Designing a minibinder for a DUF1273 protein

The target is a DUF1273 domain-containing protein from Bacillota, and the sequence used may be just one domain of it.

Target sequence: MLKLNNACCVLDYSFRKYDSFDAQEIGKIKTNFKGELEKLLKRENSVKFISGMNVGFEMFAAKIVLELKEQYKNIVFECALPDELQAVGWSEGDRESYYNILGKCDIENFISKKSYIDNMKKRNKYMLSSSKNVFIFTDIPNFLHNKADNMNSKDYIMIDTSL

Starting binder, 75 residues: MLILKLESDNPEEVLFDLVFALQEAKAKEEELLVETRTGKIIRAYVKGNKVPSKSDGRERIVSIEEHLALVLEAN

Co-folded model of the target and the binder:
Amino acid sequence: MLKLNNACCVLDYSFRKYDSFDAQEIGKIKTNFKGELEKLLKRENSVKFISGMNVGFEMFAAKIVLELKEQYKNIVFECALPDELQAVGWSEGDRESYYNILGKCDIENFISKKSYIDNMKKRNKYMLSSSKNVFIFTDIPNFLHNKADNMNSKDYIMIDTSL
Amino acid sequence: MLILKLESDNPEEVLFDLVFALQEAKAKEEELLVETRTGKIIRAYVKGNKVPSKSDGRERIVSIEEHLALVLEAN
């Protein structure tokens, strides 16, 4: 059983949308994220990785975690979903990717069985409260510099999307 | 118009909620209105980055980083 302090999650706070990145840019972001996650995987006995599975960098990260699970046996992959309606209205391709990833995760965790207006926020709070390490995909310069810091017992790992 | 009511005094929670709301406002090209815990109303725009100036209330162009600072300071 994985301890809470070995869990990590991903947050997509990039204002530049995932679909706007070309293959070379995505490759750089992938290399950066994979490298940072591998550092954690090599130093910890076990790592629980939690993705919220939104379109964009949350599913991007989930796909990379699935690749790494072929190489690293110390990963437990959780999909933390707001409710059963998350993918309603998404494109056919995005829904296909979503359900493909869900079929391969270790834990499918629905925060709510009903679609409440705040389910996305509740899901994000669950991921943050459960995680010692937080990967933040962002193009905001100096994100956390002003107010939030590691003094809240979390390690924030920035994955730059400003390319 | 998007409205965010802040219910936490934890700067980390406020920051994450605000960035989430700013992302939605930018994507929908809508104005974002933020109500702080103390009831102060801050108009935050992502498209065009216009907010009222503290000194005279005139709208001015601000960065996303400045949007964050304005709300965190007021809350």

The site combines the target's loop residues Tyr13, Phe15, Ile140, Phe143 and Leu144 with Leu11, Ile136 and Tyr156 on strands and Lys121 and Leu128 on helices. The starting binder meets this largely hydrophobic surface with its first helix, assisted by its second. All structures and outcomes here are model predictions, untested by experiment. Each step alters the current lead, meaning the best design so far, and is compared with it.

Step 1. What happens when the binder's Phe16 changes to Tyr and its Glu65 to Asp? Result: Predicted binding is weaker, and the variant has no reliable placement on the target. In the starting design, Phe16 on the first helix nestles among the target's Leu11, Tyr13, Leu128, Ile136, Phe143, Leu144 and Tyr156. An added hydroxyl may suit this greasy pocket poorly, but the shortening of Glu65, on the second helix, could also be responsible.

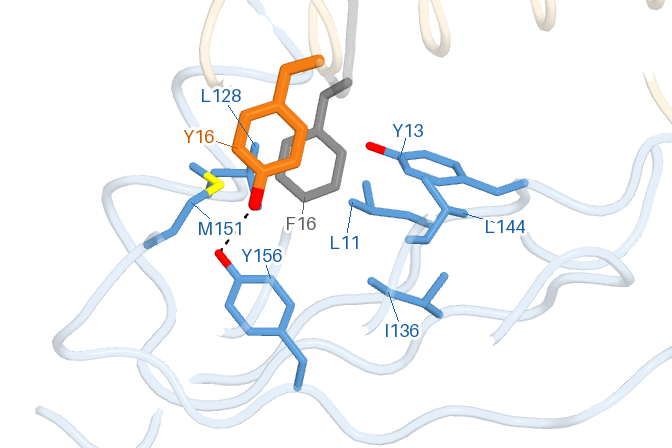
Phe16 to Tyr among target residues including Tyr13, Leu128 and Tyr156, with the old side chain gray, the new one orange and the target's residues blue. Throughout, dashed lines are the polar contacts of just the one model drawn; the discussion ignores those that don't recur across predictions.

Step 2. How does the binder fare with Glu65 to Ile alone? Result: It scores below the current lead, with an uncertain binding position. Glu65 only grazes the target's Pro141 and Asn142, so its contacts explain little. A long polar side chain may suit this edge of the interface better than a branched hydrophobic one.

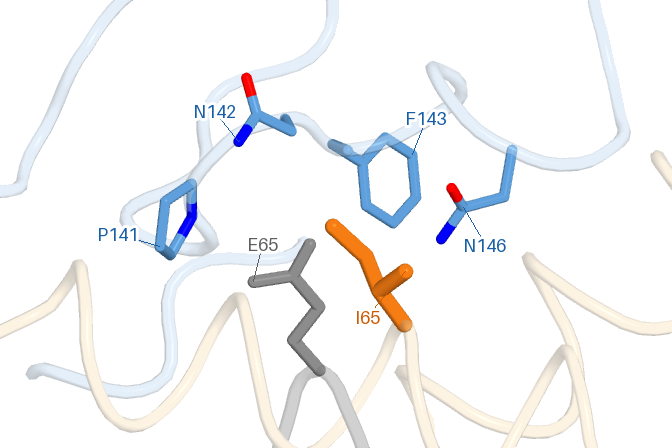
Glu65 to Ile near the target's Pro141 and Asn142, with the variant laid onto the earlier design's pose.

Step 3. What follows from Phe16 to Leu together with Ala27 to Asn, both on the binder's first helix? Result: The pair is inferior by the score and yields no dependable complex. Leucine may underfill the pocket that holds the phenyl ring. Ala27 has no lasting contact to lose, but its substitution cannot be cleared of a part in the outcome.

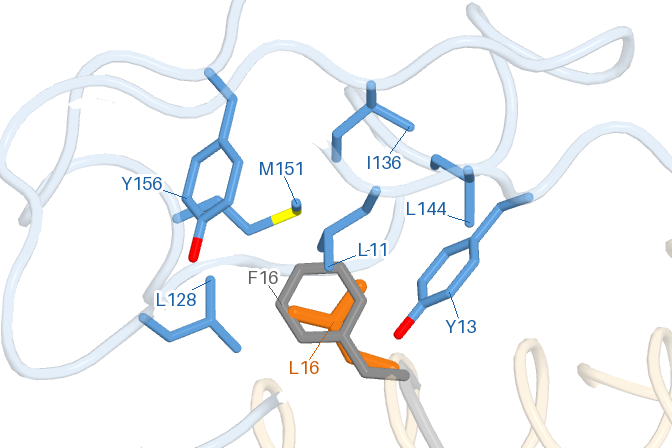
Phe16 to Leu amid the target's Tyr13, Leu128, Ile136 and Tyr156.

Step 4. What does Ala27 to Lys do on its own? Result: Predicted binding weakens, and the binder's placement becomes doubtful. Since Ala27 makes no steady contact with the target, the contacts leave this unexplained. A position outside the main interface can evidently still matter.

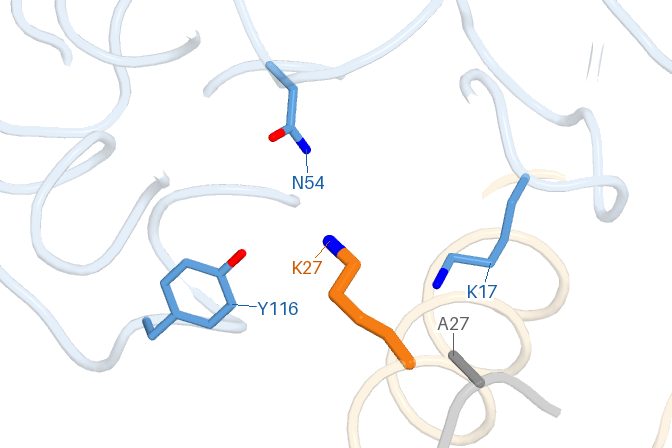
Ala27 to Lys with the target's Lys17, Asn54 and Tyr116.

Step 5. How do Phe16 to Trp and Leu68 to Asp perform together? Result: The variant scores below the current lead and cannot be positioned with confidence. Tryptophan may be too large for the Phe16 pocket. Meanwhile, aspartate puts a charge on the second helix where Leu68 brushes the target's hydrophobic Ile140. Either could account for the loss.

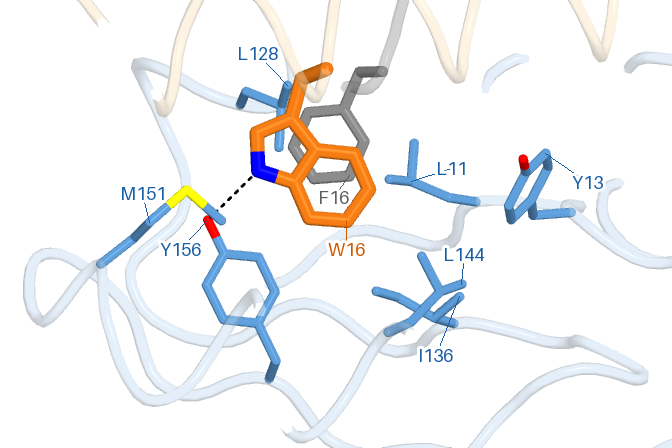
Phe16 to Trp amid the target's Leu11, Tyr13, Leu128 and Leu144.

Step 6. What is the effect of Lys26 to Phe on the binder's first helix? Result: Predicted binding is stronger, and this variant becomes the current lead. Both side chains rest against the target's Phe15. The ring may pack more favorably there, or the benefit may come from removing a positive charge near a loop that also carries the target's Lys17. The gain comes despite a lost salt bridge between the binder's Asp17 and the target's Lys121.

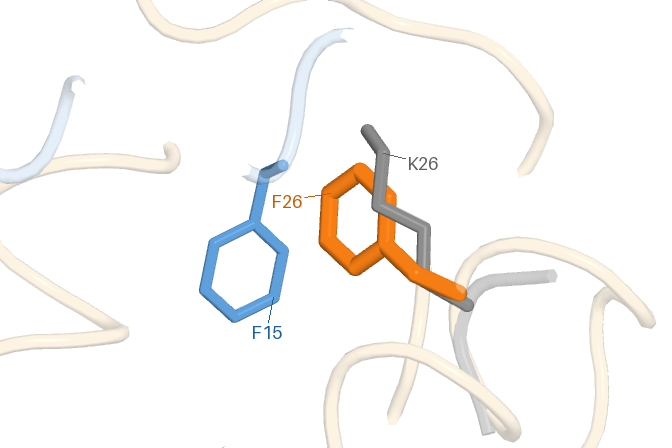
Lys26 to Phe beside the target's Phe15.

Step 7. With Phe26 carried forward, what comes of Leu15 to Ile plus Glu65 to Met? Result: This combination is inferior by the score. On the first helix, Ile15 keeps leucine's contact with the target's Phe143 and adds Leu144, while Met65 leans on the target's Pro141. However, the binder's Phe16 loses a backbone hydrogen bond to the target's Tyr13, and its Leu68 leaves the target's Phe143. The new packing may come at the expense of the overall fit.

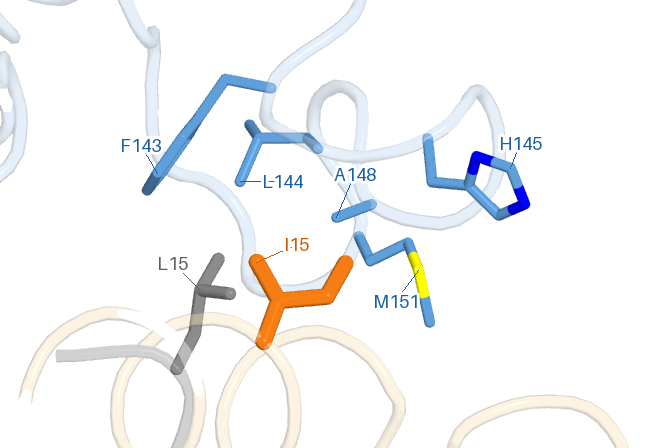
Leu15 to Ile near the target's Phe143, Leu144 and Met151.

Step 8. What if the binder's Glu65 changes to Gly? Result: The design scores below the current lead. Light contact with the target's Pro141 and Asn142 gives way to equally light contact with Asp139 and Ser162, and the binder's Leu68 moves from the target's Phe143 to its Phe15. This suggests that the second helix shifts without the glutamate. Glycine also tends to destabilize helices.

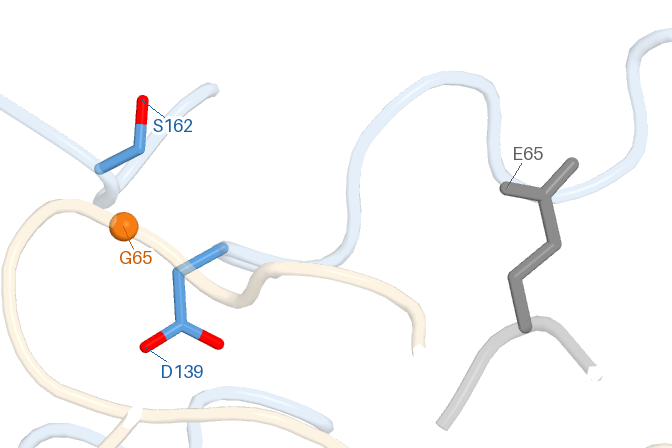
Glu65 to Gly near the target's Asp139 and Ser162, with the old binder laid onto the new pose.

Step 9. Where do Glu12 to Ser and Glu65 to Leu take the design? Result: Predicted binding is far weaker, with no trustworthy binding arrangement. In the current lead, Glu12 on the first helix hydrogen-bonds to the target's Tyr156 and lies against Leu128, Met151 and Lys154. Serine is probably too short to do the same. Other replacements of Glu65 have already lost ground alone, so both substitutions are suspect.

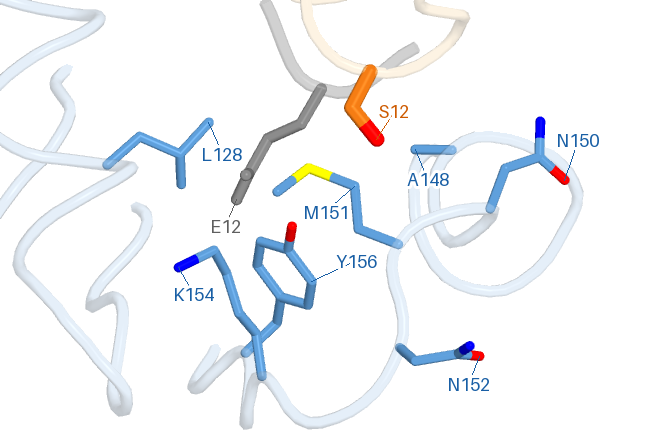
Glu12 to Ser near the target's Leu128, Met151, Lys154 and Tyr156.

Step 10. And if Glu12 to Ser is paired with Ala27 to Asn? Result: The variant scores far below the current lead, and its position on the target is unresolved. The binder's Ala27 only skims the target's Lys17, whereas Glu12 has a hydrogen bond and broad packing at stake. Two large losses sharing Ser12 point toward the glutamate, though neither isolates it.

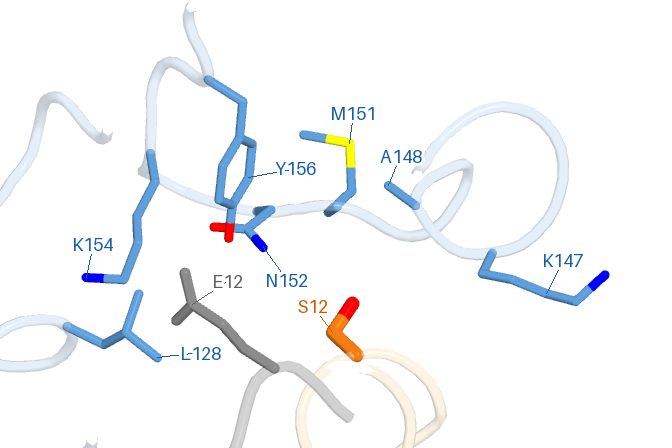
Glu12 to Ser with the target's Leu128, Lys147, Asn152 and Tyr156.

Step 11. What does Lys5 to Tyr, on the binder's first strand, bring? Result: The design is markedly inferior by the score. Neither side chain has a persistent contact with the target, and the one change noted elsewhere is a new salt bridge from the binder's Asp17 to the target's Lys125. The contacts do not account for so large a drop.

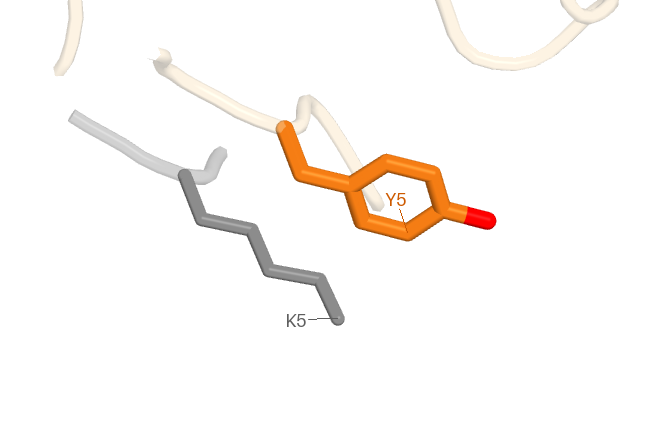
Lys5 to Tyr, with no target residue close enough to be drawn.

Step 12. How does the binder respond to Glu13 to Arg with Leu68 to Arg? Result: Predicted binding is much weaker, and no convincing complex emerges. Glu13, on the first helix, lies against the target's Lys125, so reversing its charge may cause repulsion. Leu68 packs against the target's Phe143, an unlikely home for a charged group. Their separate effects are unknown.

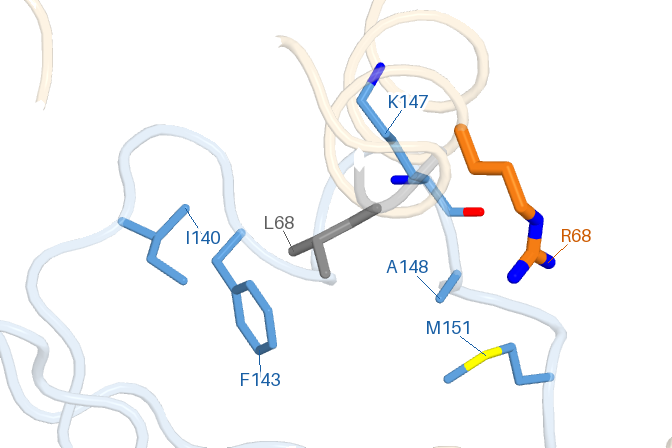
Leu68 to Arg near the target's Ile140, Phe143 and Lys147, with the variant laid onto the earlier design's pose.

Step 13. What happens with Phe20 to Glu and Phe26 to Asp on the binder's first helix? Result: The pair is far superior by the score and becomes the current lead. Phe20 makes only glancing contact with the target's Asn54 and Met120, whereas Glu20 hydrogen-bonds to Tyr13 and Asn124 and packs against Tyr13. Asp26 trades packing on the target's Phe15 for a salt bridge with Lys17. The binder's Phe16 also shifts, gaining the target's Leu144 but losing Leu11 and its backbone hydrogen bond to Tyr13. Both acids find complementary partners, which plausibly explains the gain, but neither can be credited alone.

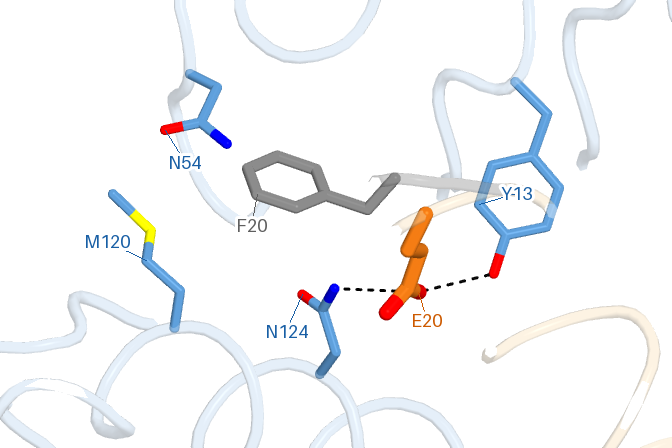
Phe20 to Glu with the target's Tyr13, Asn54, Met120 and Asn124.

Step 14. With Glu20 and Asp26 in place, what does Asn49 to Glu in a binder loop do? Result: It scores below the current lead. Neither residue holds a contact with the target, so any effect is presumably indirect. The binder's Val19 loses its packing against the target's Phe15 and Ile140, and Phe16 swaps the target's Leu144 for Leu11. Why a loop substitution causes this is unclear.

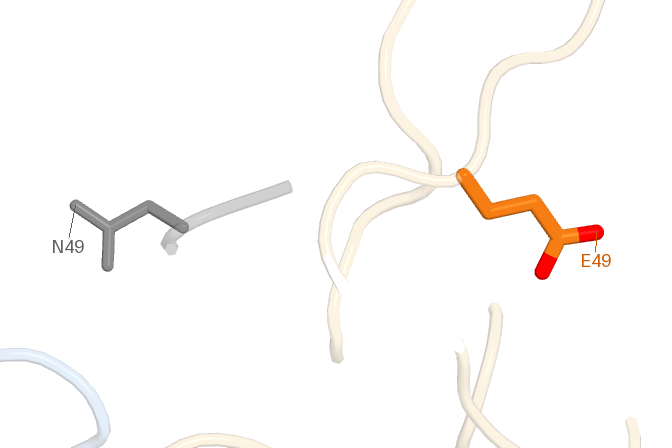
Asn49 to Glu, with the old binder laid onto the new pose and no target residue close enough to be drawn.

Step 15. What is the outcome of changing the binder's Leu15 to Phe? Result: Predicted binding is far weaker. The ring retains leucine's contacts with the target's Phe143, Leu144 and Lys147 and adds Met151. Although some neighbors also gain contacts, the binder's Glu12, Phe16 and Val19 lose their packing against the target's Tyr156, Leu144 and Phe15, respectively. As with isoleucine, a different shape here may unsettle the rest of the helix.

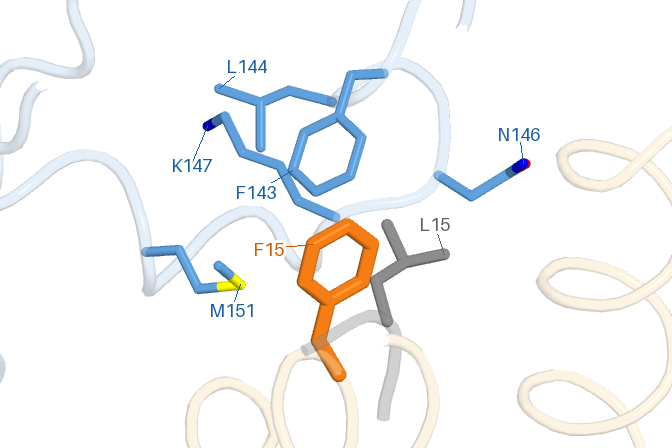
Leu15 to Phe beside the target's Phe143, Leu144, Lys147 and Met151.

Step 16. How does Glu66 to Asp, on the binder's second helix, compare? Result: It scores about level with the current lead, which is retained. Neither acid engages the target, and the charge is preserved. The binder's Leu15 loses contact with the target's Phe143, at no evident cost.

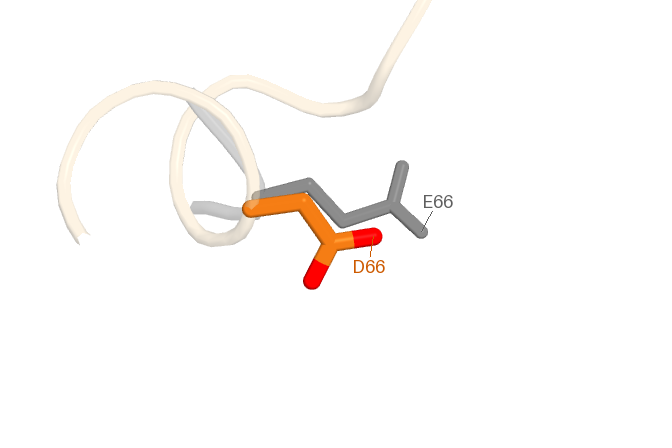
Glu66 to Asp, with no target residue close enough to be drawn.

The best design overall comes from step 13. It differs from the start by Phe20 to Glu and Lys26 to Asp, scores far above it and has a confidently predicted interface.

Final binder: MLILKLESDNPEEVLFDLVEALQEADAKEEELLVETRTGKIIRAYVKGNKVPSKSDGRERIVSIEEHLALVLEAN

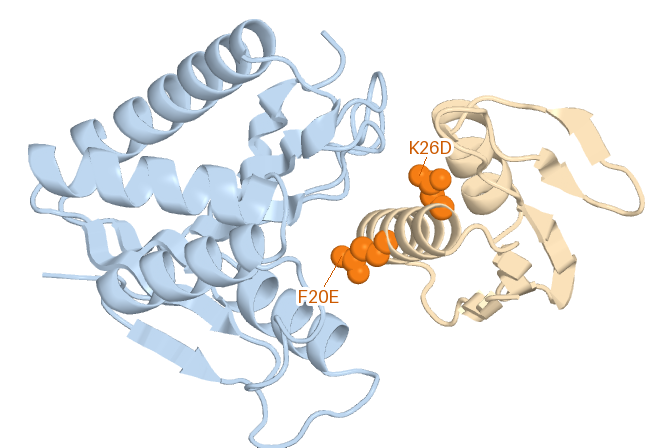
The whole final complex, with the target pale blue, the binder pale orange and the side chains that differ from the start as orange spheres.

For this target, the predictions favor a helix with a hydrophobic center and polar flanks. The binder's Phe16 fills the pocket formed by the target's Tyr13, Leu128, Ile136, Phe143, Leu144 and Tyr156. The binder's aliphatic Leu15, Val19, Leu22, Ile64 and Leu68 cover the surface around the target's Phe15, Ile140 and Phe143, while its Leu72 rests on the target's Lys147.

Around that center, the predictions favor acids with specific partners. The binder's Glu12, Glu20 and Glu65 hydrogen-bond to the target's Tyr156, Tyr13 with Asn124, and Asn142, respectively. Its Asp17 and Asp26 form salt bridges with the target's Lys121 and Lys17, and its neutral Gln23 hydrogen-bonds to the target's backbone at Asp12 and Ser14.

In the binder, the predictions argue against a ring at position 15, lysine at 27 and replacing Glu65. Changing Glu12 or Phe16, reversing the charge at 13 and adding charge at 68 also look unfavorable, though these are tried only in pairs. Even Lys5 and Asn49 call for care, since substitutions away from the target can still weaken predicted binding.